The target is a DUF1832 domain-containing protein from Bacillales. Its binding site is a largely helical surface, with hydrophobic side chains bordered by charged residues and loops.

Target sequence: MANRRMSLSEQGKEILDLLTDALEIDRPMAVRIGLAKGISISTGQVNEDFAGGNKWTIPDGIIKDKEYLLFKHLIISEVKKPLTEDELHKHMILFIEKGLRKLKLDLDNKSSLEDFRLSVL

Starting minibinder, 80 residues: MLPPKEGETEEEREEREFLIIAAILLGKILRIAAQGYKVEEPYISKKELEEAKKVIDEAINLVKKYHSPEEQEEIIKARR

Modelled complex:
């Protein structure tokens, strides 16, 4: 019940807001892109510890039912072990944080905003 | 593909957003489809597993609609 809260670190939230501007999307979509990117670039689970505390709580319900199933089962496939819902959400937070940082790196390294937008996919 | 189209319906927006997510995840989706999803999960019902397989298939079909066979092969080989 109380395990539904997912929060971003200070740096994660800062990156999230840069991405909403750069990609012309809302925050919920930027979180979902971050999650997808984190899963896409990872082999296995995310082991990094993202400092910065719980700066921003991700709103409930931003991930739709079929998209939730897609993310859930890809994460289980990556971590290769059974996960409770609480453990799944902890992994989701870590994949989001990693994905946002990768996207920030790509944004910083691009020669144009158009090149960045293409690199997301 | 990321920005909404003018006059876009809610259903069109949902499909476009799912396509974006599936495209980012395509390498991982194709890997599961090729290997078969065979994970014993004490927290997941057989019904949920079947639903997950259907969603994975839906994602694949959607991305194939927008990628040529040559592009699909390149994505599979890159696994990224």
């Amino acid at each position: 019940m109380a395990n539904r809260r997912m929060s971003l670190s200070e740096q994660g939230k800062e990156i999230l807001d840069l991405l909403t501007d750069a990609l012309e999307i809302d925050r919920p979509m930027a979180v979902r892109i971050g999650l997808a990117k984190g899963i896409s670039i990872s082999t296995g689970q995310v082991n990094e510890d993202f400092a910065g505390g719980n700066k921003w709580t991700i709103p409930d319900g931003i991930i739709k039912d079929k998209e939730y199933l897609l993310f859930k089962h890809l994460i289980i496939s990556e971590v290769k072990k059974p996960l409770t819902e609480d453990e799944l959400h902890k992994h989701m937070i870590l994949f989001i944080e990693k994905g946002l940082r990768k996207l920030k790196l790509d944004l910083d390294n691009k020669s144009s905003l158009e090149d960045f937008r293409l690199s997301v996919l | 593909m990321l920005p909404p189209k003018e006059g876009e319906t809610e259903e069109e927006r949902e499909e476009r957003e799912f396509l974006i997510i599936a495209a980012i995840l395509l390498g991982k989706i194709l890997r599961i489809a090729a290997q078969g999803y065979k994970v014993e999960e004490p927290y997941i019902s057989k019904k949920e597993l079947e639903e997950a397989k259907k969603v994975i298939d839906e994602a694949i079909n959607l991305v194939k609609k927008y990628h040529s066979p040559e592009e699909q092969e390149e994505i599979i080989k890159a696994r990224r």

Nothing here is measured; every structure and outcome is a computed prediction. Each trial changes the current lead, initially the starting design, and its changes carry forward only if it ranks higher.

Suppose F18I+I20V+I32M is introduced into the binder. What happens to binding? It probably weakens. All three changes lie in helix 1. Ile18 loses the phenylalanine's contacts with target Lys66 and Leu70, whereas Val20 keeps target Met29 and adds Ile33, and Met32 keeps target Leu74. The missing ring is a plausible cause, though it is not tested alone.

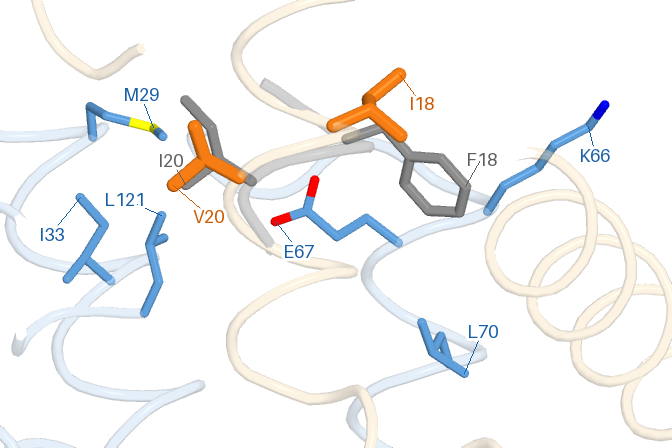
I20V and F18I, with old side chains gray, new ones orange and target residues, including Met29, Ile33, Lys66 and Leu70, blue. Dashes in these pictures mark polar contacts in a single prediction; the text counts only contacts that most of the models share.

Evaluate M1H+Y43F: better binder, worse binder or equivalent? It is predicted to be better, and becomes the current lead. The binder's first residue moves from target Leu121 to Leu118. In helix 2, Phe43 keeps target Pro82 but gives up Leu83 and Thr84. The backbone of binder Arg79 gains a hydrogen bond to target Lys37, but these mixed shifts do not clearly explain the gain.

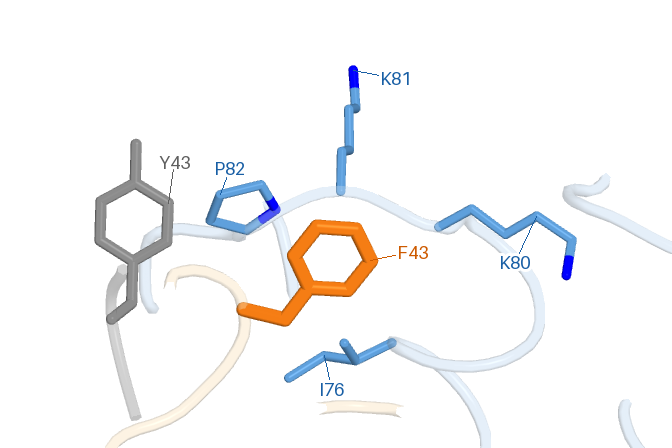
Y43F near target Ile76, Lys80, Lys81 and Pro82, with the old binder laid onto the new pose.

Should I24F+R79N+R80D be considered a gain-of-binding variant? Yes, it is predicted to gain, and becomes the current lead. In helix 1, Phe24 retains the isoleucine's packing against target Ile33, Ala36 and Lys37 and also reaches Val120. In helix 4, Asn79 gives up the arginine's contacts with target Ser119 and Val120 but hydrogen-bonds to Lys37 and Ser40. Binder residue 80 stays peripheral. Fuller packing may help, though no change can be credited alone.

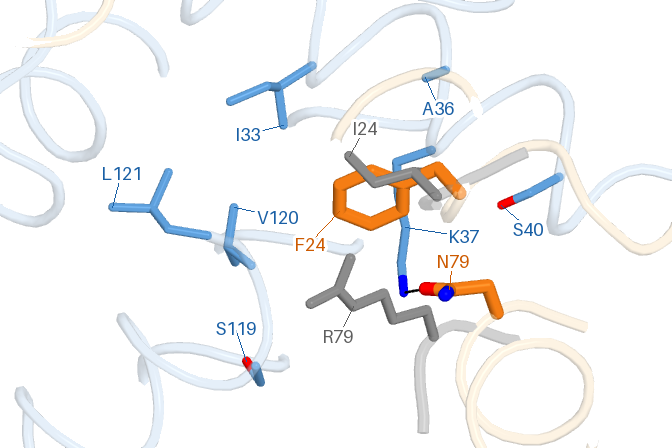
I24F and R79N among target Ile33, Ala36, Lys37, Ser40 and Val120.

Suppose N79Y is made next. How does binding respond? It likely weakens. Tyr79 rests against target Ser40 but loses the asparagine's hydrogen bonds to that residue and to target Lys37. This suggests that a small polar group suits the spot better than a bulky ring.

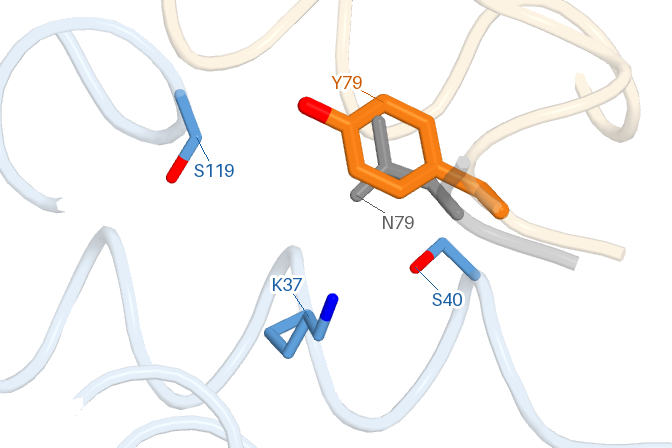
N79Y beside target Lys37, Ser40 and Ser119.

Is I20V+F24M+V39I better, worse or equivalent? It is computed to be about equivalent, so the current lead stays. Met24 keeps the ring's partners except target Val120. Val20 trades target Ile33 and Leu121 for Met29, and Ile39 in helix 2 trades target Ile76 for Ser77 and Lys80. These hydrophobic swaps may each be tolerated, or may offset one another.

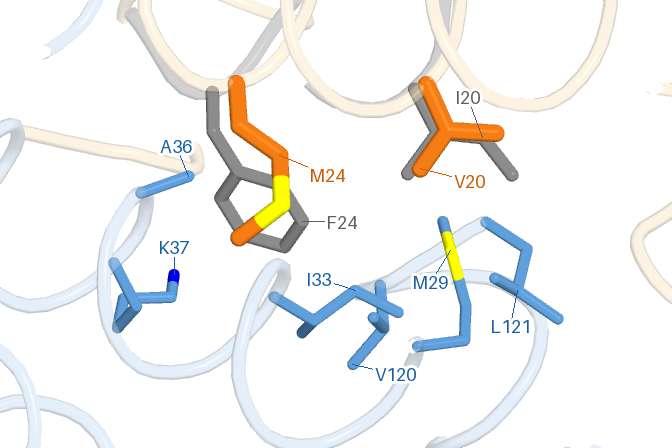
F24M and I20V near target Met29, Ile33, Ala36, Lys37 and Val120.

Does E17L count as a gain of binding? No, it is predicted to lose heavily. Leu17 in helix 1 still touches target Met29, but cannot make the glutamate's salt bridge with target Arg32. Binder Glu14 pairs with that arginine instead, apparently without making up the loss, so the placement of the charge seems to matter.

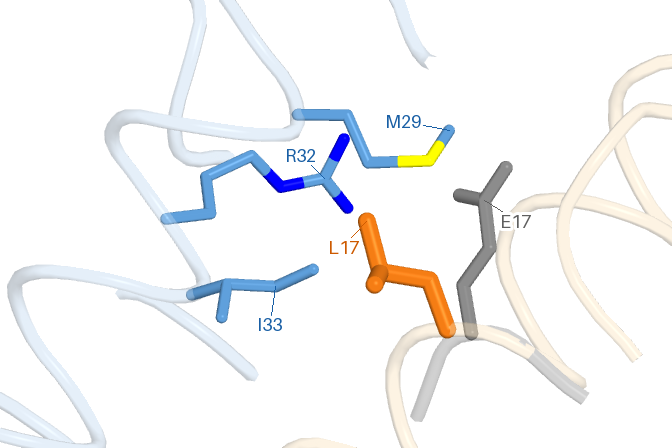
E17L beside target Met29, Arg32 and Ile33.

Suppose the binder takes F43L. What happens to binding? It likely improves, and this variant becomes the current lead. Phe43 only grazes target Leu83 and Thr84 by this stage, whereas Leu43 nestles against target Ile76, Lys80, Lys81 and Pro82. Nearby, binder Glu40 gains a hydrogen bond to target Ser77. A branched aliphatic side chain seems to fit this junction of helix and loop better than a flat ring.

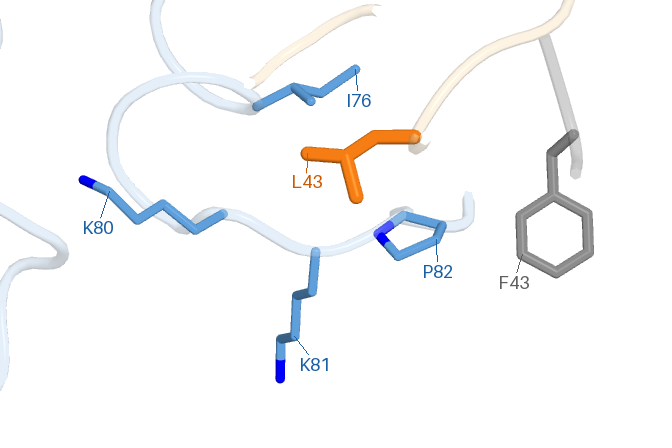
F43L near target Ile76, Lys80, Lys81 and Pro82, with the old binder laid onto the new pose.

Evaluate K28E+V55N+N79M: better, worse or equivalent? The prediction is a far worse binder. Lys28 in helix 1 forms a salt bridge with target Glu78 and a hydrogen bond to the backbone of target Ser42; Glu28 loses both and brings like charges together. Asn55 in helix 3 gives up packing against target Leu69 and Leu70, and Met79 forfeits the asparagine's hydrogen bonds. Any of the three could contribute.

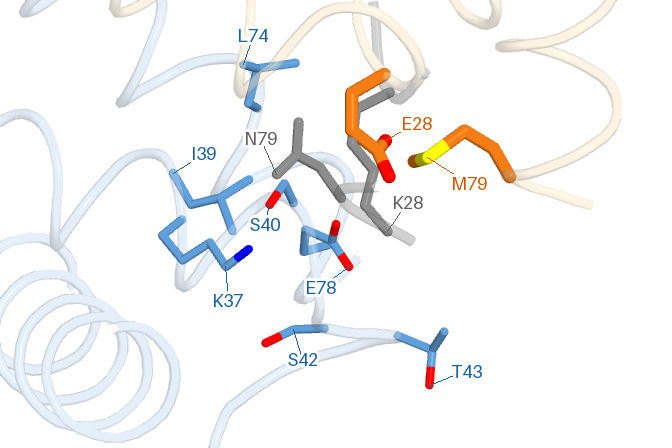
K28E and N79M with target Lys37, Ser40, Ser42, Leu74 and Glu78.

Should L2S+F24I+E40L be called a gain-of-binding variant? No, predicted binding is about unchanged, and the current lead stays. Ser2 in the opening loop lets go of target Met29, and Ile24 no longer reaches target Lys37 or Val120. Leu40 loses the hydrogen bond to target Ser77 but extends its packing to His73 and Ile76, which may compensate.

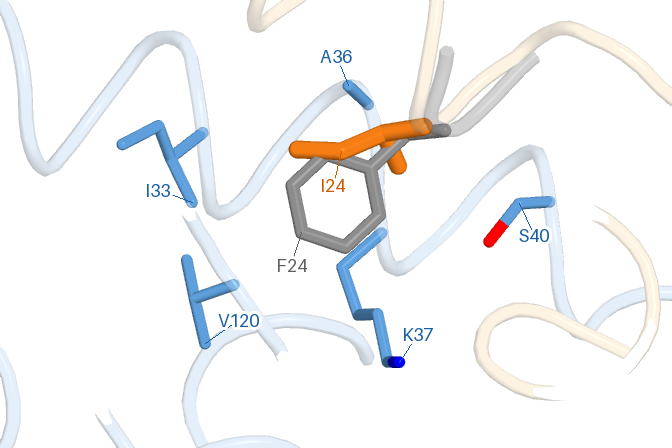
F24I among target Ile33, Ala36, Lys37, Ser40 and Val120.

Suppose K28A is introduced alone. What becomes of binding? It probably weakens. Ala28 just brushes target Leu74 and loses the lysine's links to target Ser40, Ser42 and Glu78. Since alanine adds no repelling charge, the lysine's own interactions appear to be valuable.

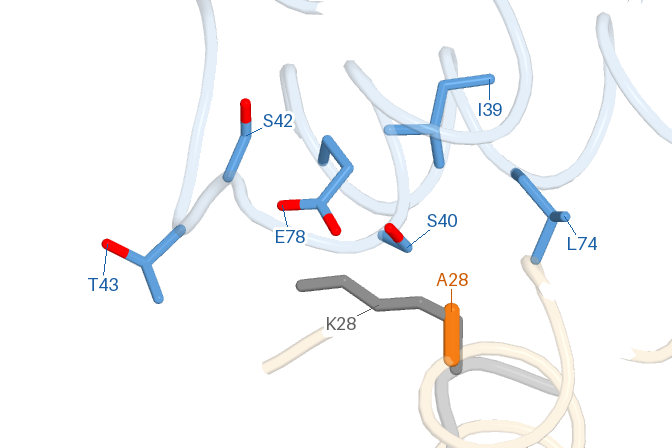
K28A near target Ser40, Ser42, Leu74 and Glu78.

Does K28T give a better, worse or equivalent binder? A worse one, by prediction. Thr28 does lie against target Leu74, but its hydroxyl replaces neither the salt bridge to target Glu78 nor the hydrogen bond to Ser42. Together, the variants here suggest a need for both length and positive charge.

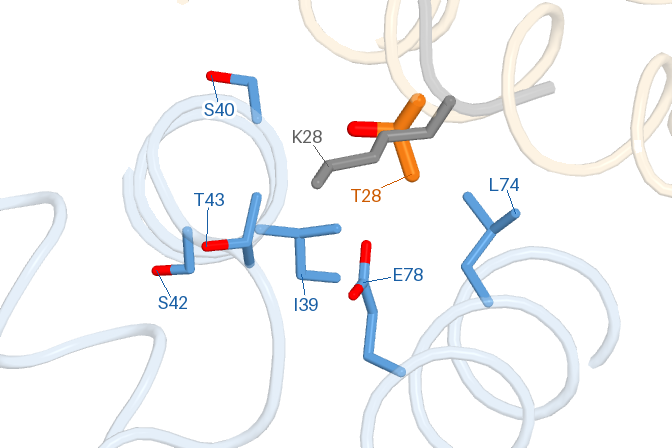
K28T near target Ser40, Ser42, Leu74 and Glu78.

Is I56V a gain-of-binding variant? No, it is expected to lose binding. Ile56 in helix 3 reaches target Leu74, while valine, one carbon shorter, only skims target Leu70. Binder Lys28 also loses touch with target Leu74, so the change probably loosens the packing around that leucine.

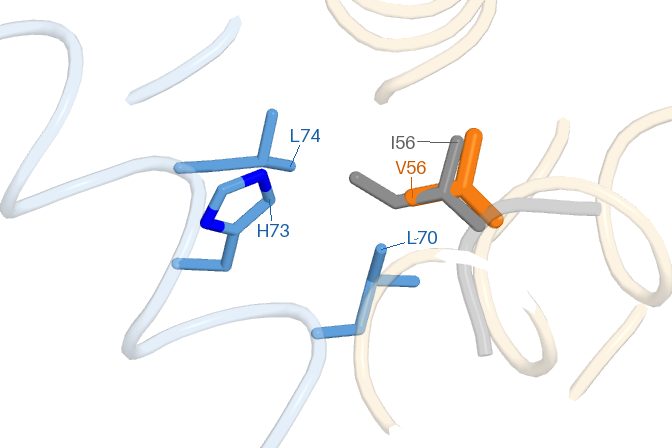
I56V beside target Leu70, His73 and Leu74.

Suppose A52H is placed in helix 3. What happens to binding? It likely weakens. Ala52 touches only target His73, while His52 hydrogen-bonds to it and also reaches target Leu69 and Lys72. However, binder Ile29 and Ile32 come away from target Leu74. The larger side chain may win its local contacts by wedging a hydrophobic patch apart.

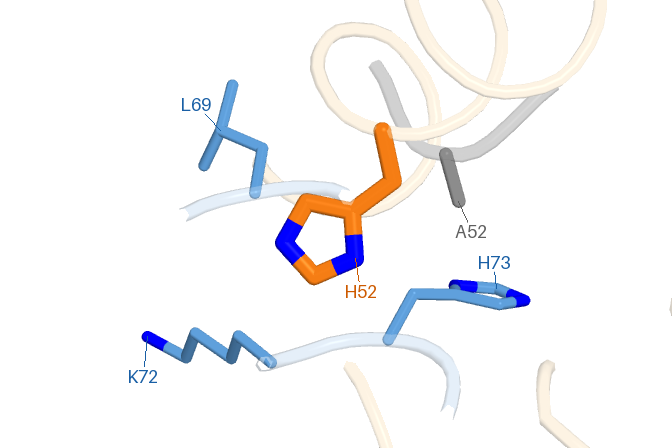
A52H beside target Leu69, Lys72 and His73.

Evaluate R31H+V55W: better, worse or equivalent? It is modelled as worse. His31 in helix 1 loses the arginine's salt bridge to target Glu78. Trp55, despite its size, keeps only target Lys66 and loses the valine's contacts with Leu69 and Leu70. The trial cannot separate the lost charge pair from the poorer fit.

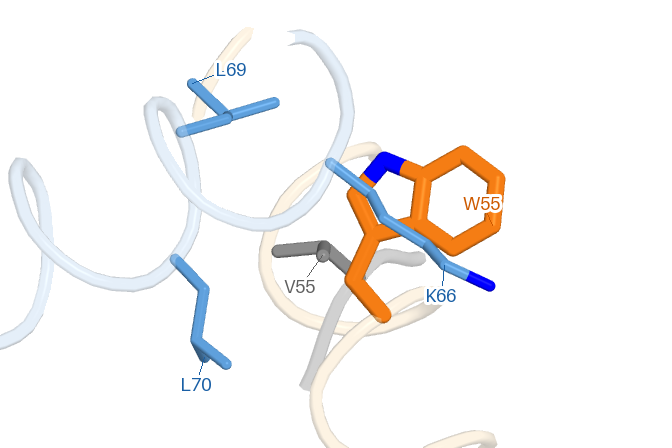
V55W beside target Lys66, Leu69 and Leu70.

Should I21V+F24Y be considered a gain of binding? No, the predicted loss is large. Val21 in helix 1 keeps target Glu67 and Phe71 but no longer spans across to Arg32, Ile33 and Ala36. Tyr24 keeps the phenylalanine's partners and adds a hydrogen bond to the backbone of target Val120. The contacts point toward the shortened residue 21, though a cost from the new hydroxyl cannot be excluded.

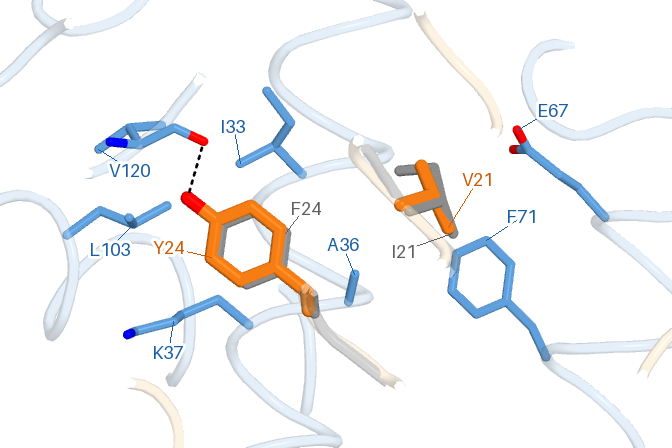
F24Y and I21V among target Ile33, Ala36, Lys37, Glu67, Phe71 and Val120.

Suppose I29Y+I44V is introduced. How does binding fare? It probably weakens. Tyr29 in helix 1 keeps target Leu74 and adds Leu70, while Val44, in a loop, retains target His73 and Ile76. These direct contacts do not explain the decline. Binder Lys28 and Ile32 both lose target Leu74, however, which may reflect crowding by the ring.

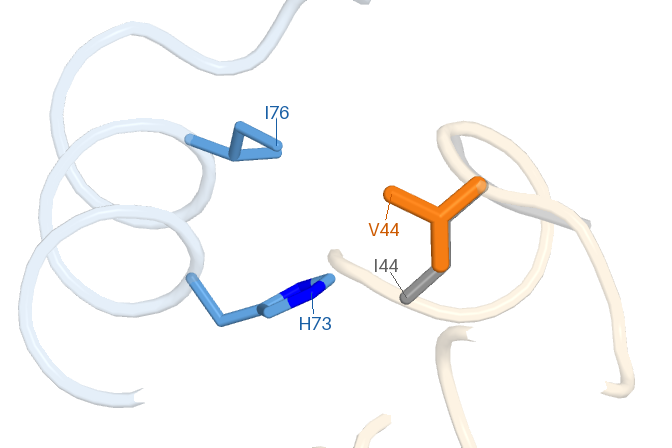
I44V beside target His73 and Ile76.

The best design overall comes from the F43L trial. It differs from the start by M1H+I24F+Y43L+R79N+R80D and is predicted to bind far better, with a confidently modelled interface.

Its sequence: HLPPKEGETEEEREEREFLIIAAFLLGKILRIAAQGYKVEEPLISKKELEEAKKVIDEAINLVKKYHSPEEQEEIIKAND

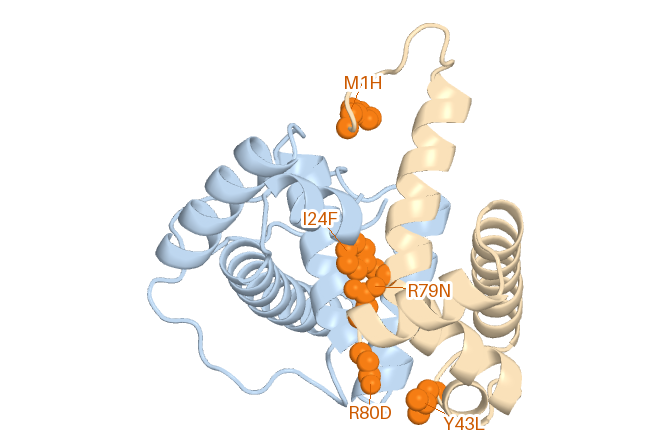
The whole final complex, with the target pale blue, the binder pale orange and side chains that differ from the start as orange spheres.

The predictions favor a binder built around the hydrophobic face of helix 1. Its Phe18, Ile21, Phe24 and Leu25 cover target Ile33, Ala36, Leu70 and Phe71, while its Ile29 and Ile32 join Ile56 from helix 3 around target Leu74. Binder position 24 seems fairly tolerant, since methionine and isoleucine each appear in combinations that match the current lead. Elsewhere on the binder, the predictions prefer leucine to a ring at 43, a small alanine at 52 and, less certainly, valine at 55.

Around this core, they favor well-placed polar partners: binder Glu17 for target Arg32, binder Lys28 and perhaps Arg31 for target Glu78, and binder Asn79 for target Lys37 and Ser40. They argue against removing or reversing those charges, shortening the isoleucine at binder position 56 and probably 21, and adding bulk that gains local contacts at the expense of packing around target Leu74.